# Designing a minibinder for an SCP2 sterol-binding domain

The target is an SCP2 sterol-binding domain-containing protein from Actinomycetota.

Target sequence: MTDATAEFFDALSQSGHEPLLEKAKGTVSFELTNGTRVECWLVTLENGDVNVSRKNAKADCTVRVNKDLFEAIAAGQANAMAAFLRGEVAIDGDMELMALFQRVFPGPPTKRPRRQNGGSVGRSS

Starting binder: SYLSEAEVFRYIMESKEDRNYEKYIKIFKKALENSKGGELSDVVKEIIEQFIEEAEKIIEEEQ

Predicted starting complex, target first:
């Protein structure tokens, strides 16, 4: 399969249960733009159980982003929070649900120990 | 801390329109300091830290 979007959602669906998402309940619709075409992926979350479908349906949270940017985020080549803040990702609806979901993307900002960061904490950091 | 988890998500959404990232960074850094009693979950703290890091990068790019 050469479609990185499909590979991401297939992998997510095959896991069936994602411990990172146990607090998330609801639906997230991804509307991925590719030129004049829009691809829709619907993710249903309950107690860490994940179901993915190709339905174009109303959701608790709708995420609109270019397909190539989505694939970069899924590959860890771009950061989801950064893209959102720059206006490259539009989110409509339940922001908390998307904030919880984005934790499954492979490029987390905290690759260092989470306990103590040894004095690099300050106003400018 | 007096910042609720619902307010965190609301402030993240507002920051896009407001574009005053320094304001939200200050609010969130104070909330992290004040939450050593556990008012904010580890998940929400992680989201705040992501926001601060990426928002600071945007500010630096614009300097």

All structures and binding changes here are computer predictions, not laboratory measurements.

## I to F at position 47, Q to E at position 50

In the starting binder, our first baseline, I47 rests on target A99, while Q50 hydrogen-bonds to target Q102 and touches P109, both from helix 3. Could you tell me whether these replacements improve affinity?

No, predicted affinity is steady, so the baseline stays. F47 reaches target M81, M95, A99 and Q102. E50 trades its old partners for target N79, M81 and a salt bridge with R114, so gains and losses may cancel.

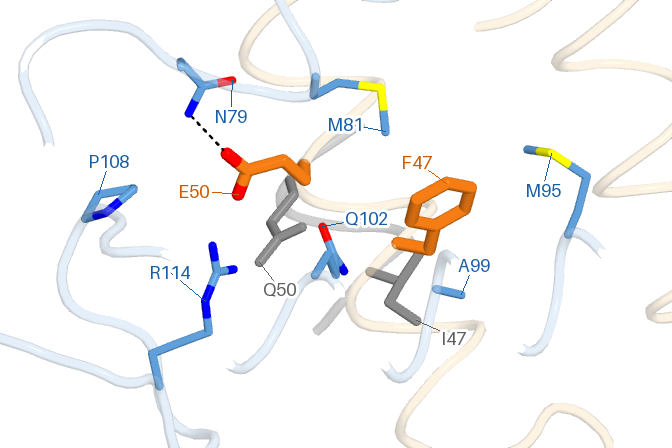
The replacements at 47 and 50 near target M81, A99, Q102 and R114, with old side chains gray, new ones orange and target residues blue. Throughout, dashed lines are the polar contacts of just the one model drawn; the description keeps to bonds found in a majority of the models.

## V to E at position 43, F to I at position 51

Binder V43 lies against target L100 and R103, and F51 against target M81 and L85. What's the binding verdict?

Unfavorable: predicted binding is far weaker, with no reliable placement of the binder. A charge beside leucine or the loss of a broad hydrophobic ring could be responsible.

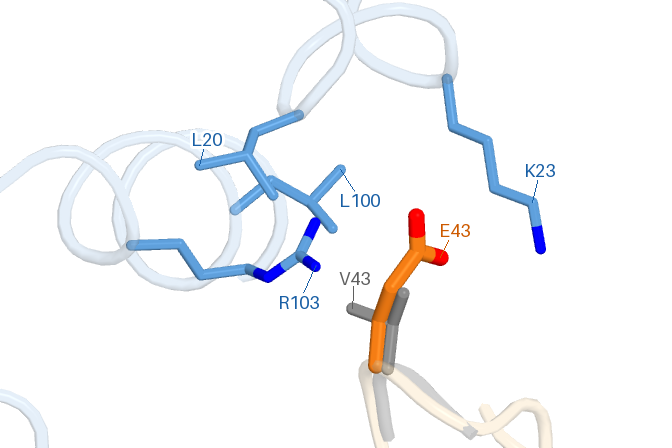
V to E at position 43, overlaid on the baseline pose near target L100 and R103.

## I to V at position 12, E to W at position 54

Binder I12, in helix 1, touches target F84, and E54, in helix 3, meets target N79, M81 and A82. What would you expect?

Expect much weaker binding. The model finds no convincing arrangement, so the cause is uncertain: tryptophan may crowd its site, or valine may cover too little of target F84.

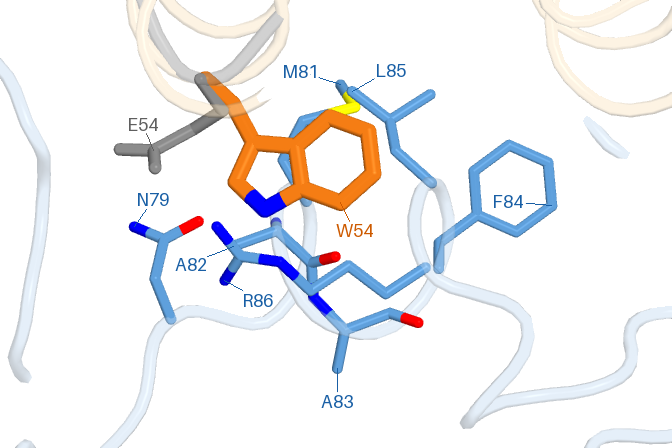
E to W at position 54, overlaid on the baseline pose near target N79, M81 and A82.

## E to H at position 49, E to Q at position 53

Binder E49 has no lasting target contact, and E53 only grazes target P109. Are these replacements likely to be harmful?

No, they are likely neutral, and the baseline stands. Neither new residue holds onto the target, which probably explains the indifference.

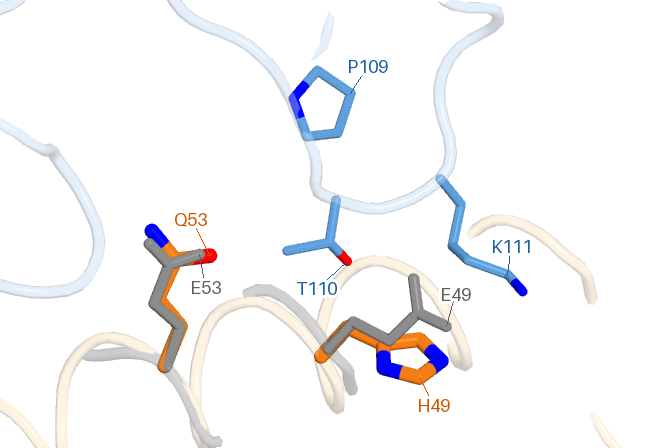
The binder's new H49 and Q53, with target P109, T110 and K111.

## K to Q at position 29, E to Y at position 54, E to L at position 56

Of these binder residues only E54 engages the target, at N79, M81 and A82. Does affinity improve?

No, predicted affinity drops. Y54 adds target P108 and the binder shifts, while Q29 and L56 stay off the interface. As with tryptophan, a large ring may fit poorly here.

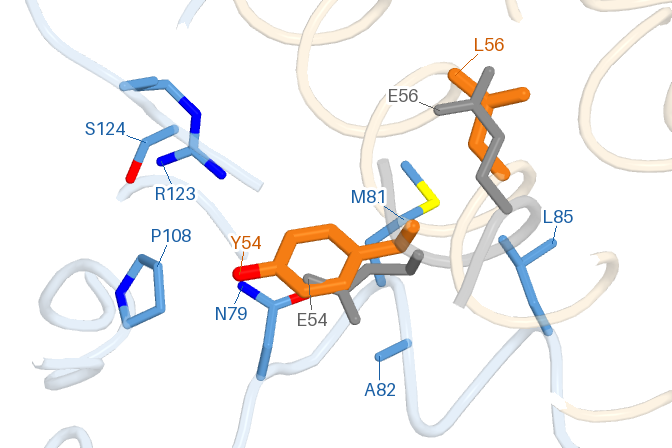
The binder's new Y54 and L56, with target N79, M81, A82 and P108.

## V to A at position 43, E to M at position 56

Binder V43 touches target L100 and R103, while E56 has no steady partner. What's the verdict?

Indifferent: no real change is predicted, and neither replacement is kept. A43 retains only target R103 and M56 finds no partner, suggesting that the contact with target L100 is dispensable.

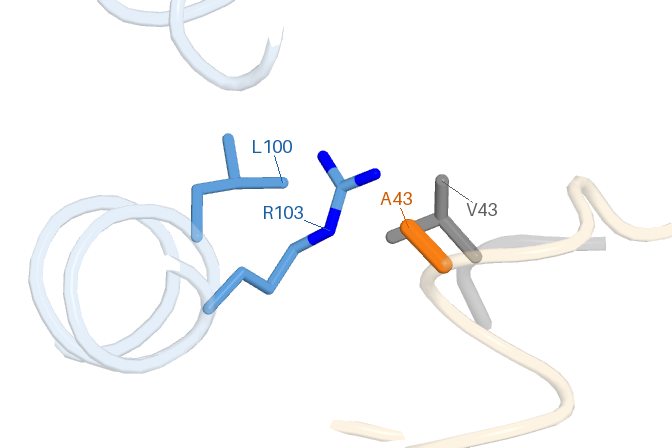
V to A at position 43, beside target L100 and R103.

## Y to F at position 21, E to I at position 54

Binder Y21, in helix 2, hydrogen-bonds to the backbone of target L85. E54 sits against target N79, M81 and A82. What would you expect here?

Expect stronger binding, and this becomes the baseline. F21 leans on target L85, whose backbone now bonds to binder R19. I54 covers target M81 and A82, and binder I12 gains target M95 as F9 loses it. Better hydrophobic packing or removal of the charge at 54 may help, but the replacements cannot be separated.

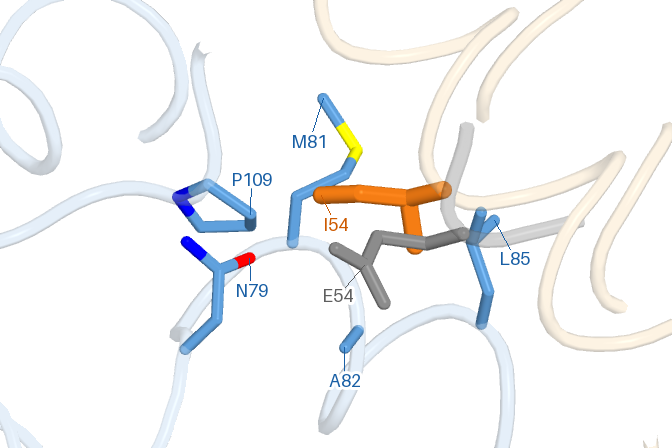
E to I at position 54, near target N79, M81 and A82.

## M to R at position 13, I to Q at position 54

Binder M13, in helix 1, contacts target F84 and M95, and I54 contacts target M81 and A82. Is this pair likely to hurt?

No, it is predicted to help, and both replacements join the baseline. R13 still touches target M95 and hydrogen-bonds to the backbone of target I91 and G93. Arginine's long arm and polar tip plausibly suit this mixed surface. Q54 regains target N79 without a charge, and may share the credit.

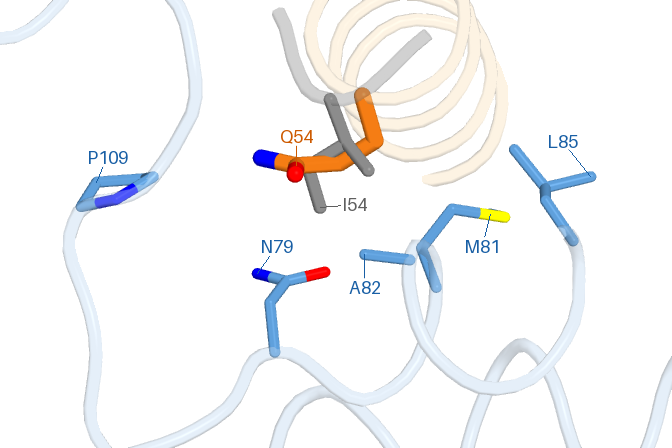
I to Q at position 54, near target N79, M81 and A82.

## F to M at position 9, E to G at position 53, Q to E at position 54

Binder F9, in helix 1, covers target M95, E96 and A99. E53 is free, and Q54 meets target N79, M81 and A82. Would you say affinity improves?

No, predicted affinity drops sharply. Every replaced position keeps its partners, though binder I47 loses target R103, so contacts explain little. The lost ring, a helix-loosening glycine and the restored charge are all suspects.

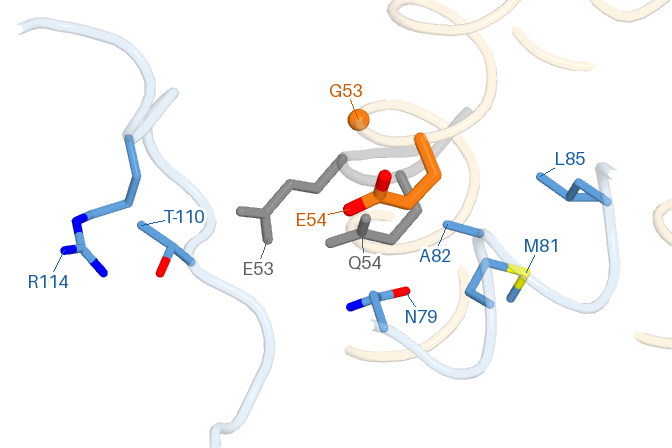
The binder's new G53 and E54, with target N79, M81 and A82.

## E to R at position 39, I to F at position 47

Binder E39 sits in a loop without a steady target partner, while I47 touches target A99 and R103. What's the verdict on this pair?

Unfavorable: predicted binding weakens. R39 finds no partner, and F47 leaves target R103 for M81, M95 and Q102 while keeping A99. More contacts need not mean a better fit. The ring's earlier neutral result came alongside E50, in a different baseline.

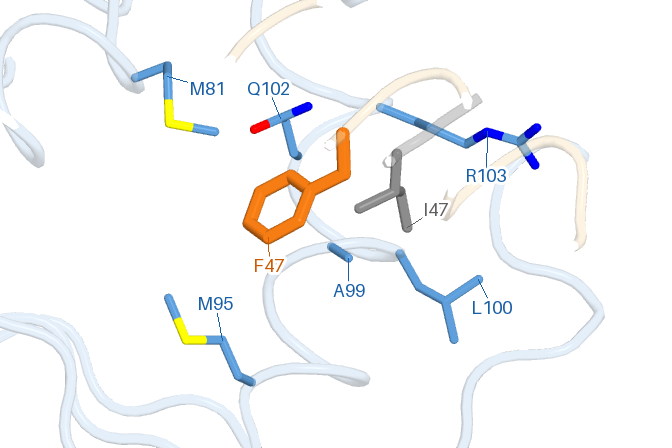
I to F at position 47, among target M81, M95, A99 and R103.

## F to Y at position 9, I to F at position 47

Binder F9 lies on target M95, E96 and A99, and I47 on target A99 and R103. What should we expect?

Expect weaker binding. Y9 keeps the same partners, but F47 again reaches toward target M81 and M95. The binder moves, and its Q50 loses the bond to target Q102. F47, shared with the previous step, is the likelier cause.

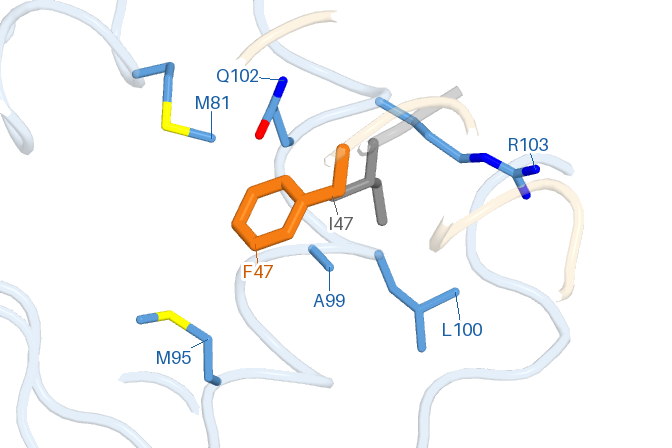
I to F at position 47, with target M95, A99, Q102 and R103.

## K to I at position 16, E to F at position 46, I to Y at position 47

Binder K16 touches target F84 and bonds to the backbone of V89. E46 forms a salt bridge with target R103, and I47 touches target A99 and R103. Is harm likely?

Yes, the predicted loss is large. I16 contacts target F84 and L85, and Y47 bonds to the backbone of target A99, but F46 has no partner. Binder R19 and Q50 also lose their original hydrogen bonds. Giving up both contacts with target R103 probably contributes.

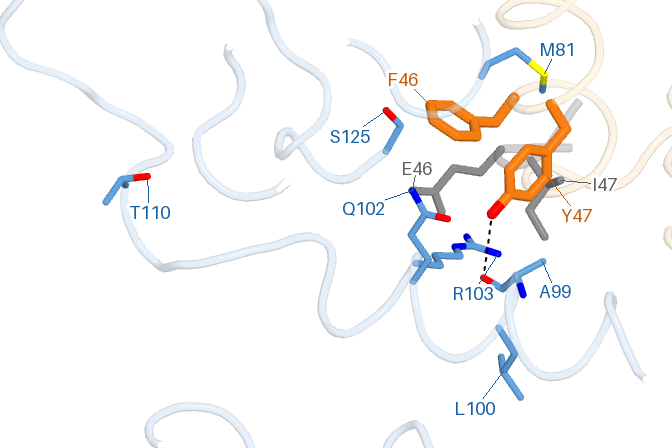
The binder's new F46 and Y47, near target A99 and R103.

## E to T at position 46, Q to N at position 54

Binder E46 pairs with target R103, and Q54 rests on target N79, M81 and A82. Do these replacements raise affinity?

No, predicted affinity falls. N54 keeps its neighbors and hydrogen-bonds to target N79, but short, uncharged T46 makes no lasting contact. The missing salt bridge is again a plausible cause.

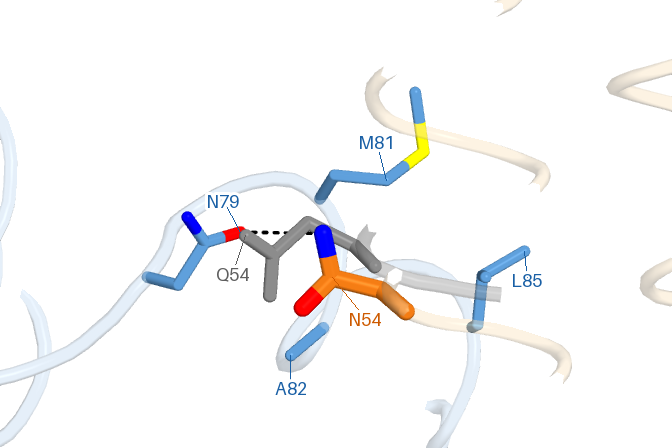
Q to N at position 54, beside target N79, M81 and A82.

## E to T at position 49, Q to N at position 50, Q to M at position 54

Binder E49 is free, Q50 bonds to target Q102, and Q54 meets target N79, M81 and A82. What's the binding verdict?

Indifferent: predicted binding is about the same, so the baseline holds. T49 stays free, N50 bonds to target N79 instead, and M54 adds target P109. Methionine, flexible and uncharged like glutamine, seems an adequate substitute.

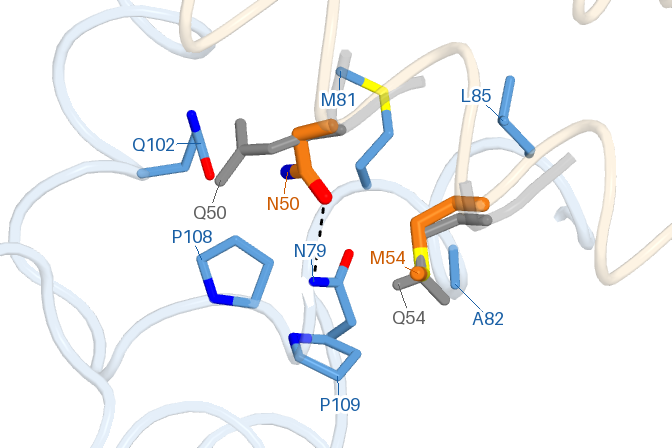
The binder's new N50 and M54, near target N79, M81, Q102 and P109.

## Q to S at position 54, E to K at position 61

Binder Q54 touches target N79, M81 and A82, and E61, late in helix 3, forms a salt bridge with target R86. What would you expect?

Expect weaker binding. S54 hydrogen-bonds to target N79, but K61 loses the bridge and the binder shifts. Lysine may be repelled by arginine, and serine may fill too little space.

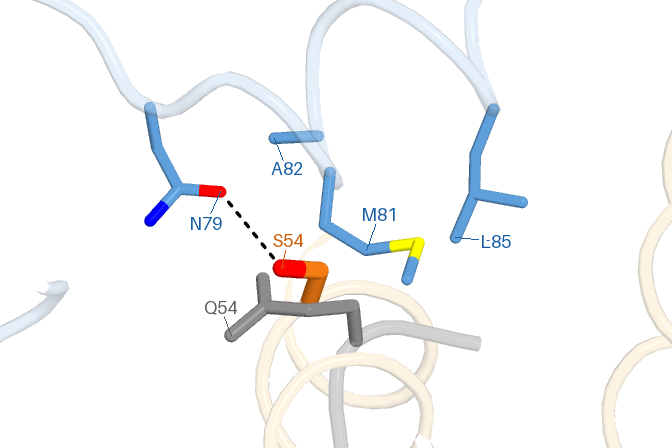
Q to S at position 54, beside target N79, M81 and A82.

## F to L at position 9, F to L at position 21, E to N at position 61

Binder F9 covers target M95, E96 and A99, F21 touches target L85, and E61 pairs with target R86. Is this likely to be harmful?

Yes, predicted binding is far weaker. L9 keeps its partners, but L21 scarcely reaches target L85, N61 loses the bridge, and binder R19 loses its backbone bond. Thinner packing and lost charge pairing probably add up.

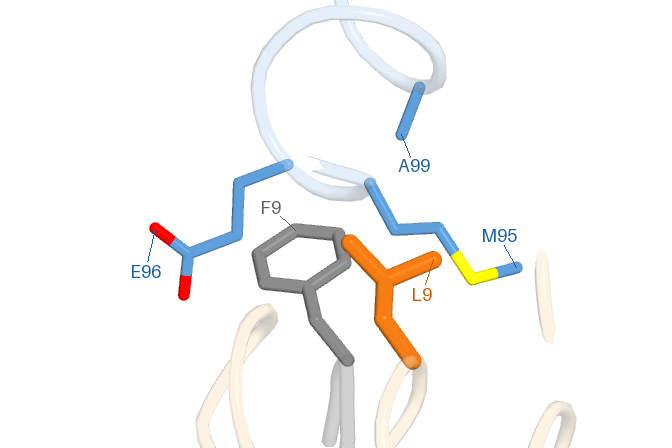
F to L at position 9, against target M95, E96 and A99.

## F to I at position 9, E to A at position 46, Q to T at position 50

Binder F9 rests on target M95, E96 and A99, while E46 holds target R103 and Q50 holds target Q102. Can you tell whether affinity improves?

No gain is predicted: affinity drops steeply. I9 keeps its neighbors, A46 loses the bridge, T50 merely touches target M81, and the binder shifts. Every non-aromatic residue tried at 9 accompanies a large loss, suggesting the ring matters, though none is tried alone.

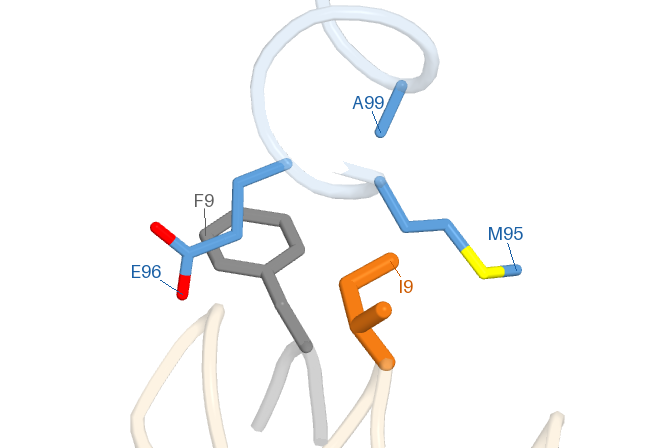
F to I at position 9, against target M95, E96 and A99.

## F to Y at position 9, K to A at position 16, R to K at position 19

Binder F9 covers target M95, E96 and A99. K16 touches target F84 and bonds to the backbone of V89, while R19, in a loop, bonds to the backbone of target L85. What's the verdict?

Favorable: predicted binding is stronger, and all three replacements are kept. Y9 and K19 preserve the old contacts, A16 nestles against target F84 and L85, and binder I12 gains target M81. Small alanine may allow closer packing, though its share is not isolated. Y9's presence here supports suspecting F47 in their earlier pairing.

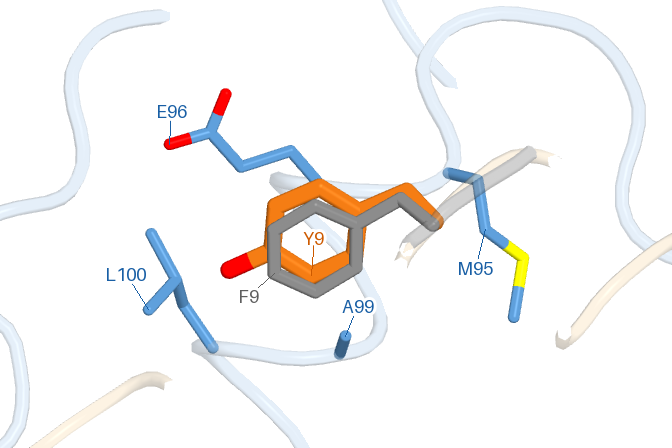
F to Y at position 9, near target M95, E96, A99 and L100.

## The resulting design

This last baseline is the best overall, with a confidently modelled interface and far stronger predicted binding than the start. It carries Y9, R13, A16, K19, F21 and Q54.

Final binder: SYLSEAEVYRYIRESAEDKNFEKYIKIFKKALENSKGGELSDVVKEIIEQFIEQAEKIIEEEQ

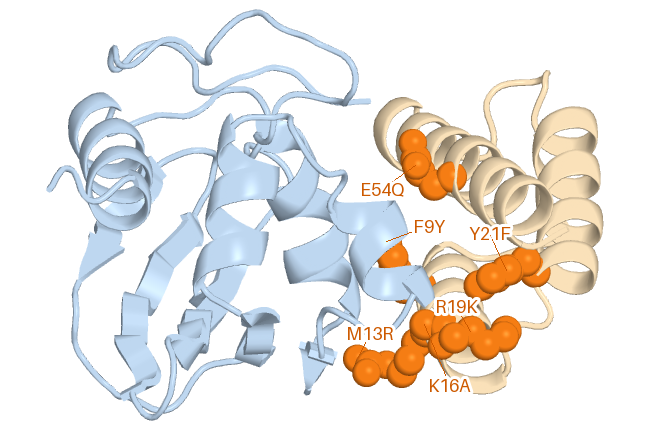
The whole final complex, with the target pale blue, the binder pale orange and side chains that differ from the start as orange spheres.

## What the predictions favor

The predictions favor hydrophobic cover over target M81, F84, L85, M95 and A99. The binder supplies it with rings at 9, 21 and 51, isoleucines at 12, 47 and 58, and alanine at 16.

Around that patch, they favor glutamates at binder positions 46 and 61 for target R103 and R86, and arginine at 13 and lysine or arginine at 19 for the target's backbone. Position 54 suits a medium-sized, uncharged residue such as glutamine or methionine. Glutamine at 50 bonds to target Q102, though other polar partners seem acceptable, and 43 tolerates valine or alanine.

The predictions argue against large rings at binder positions 47 and 54, removing the rings at 9, 21 or 51, and breaking either salt bridge. Because replacements always come in groups, these preferences remain inferences.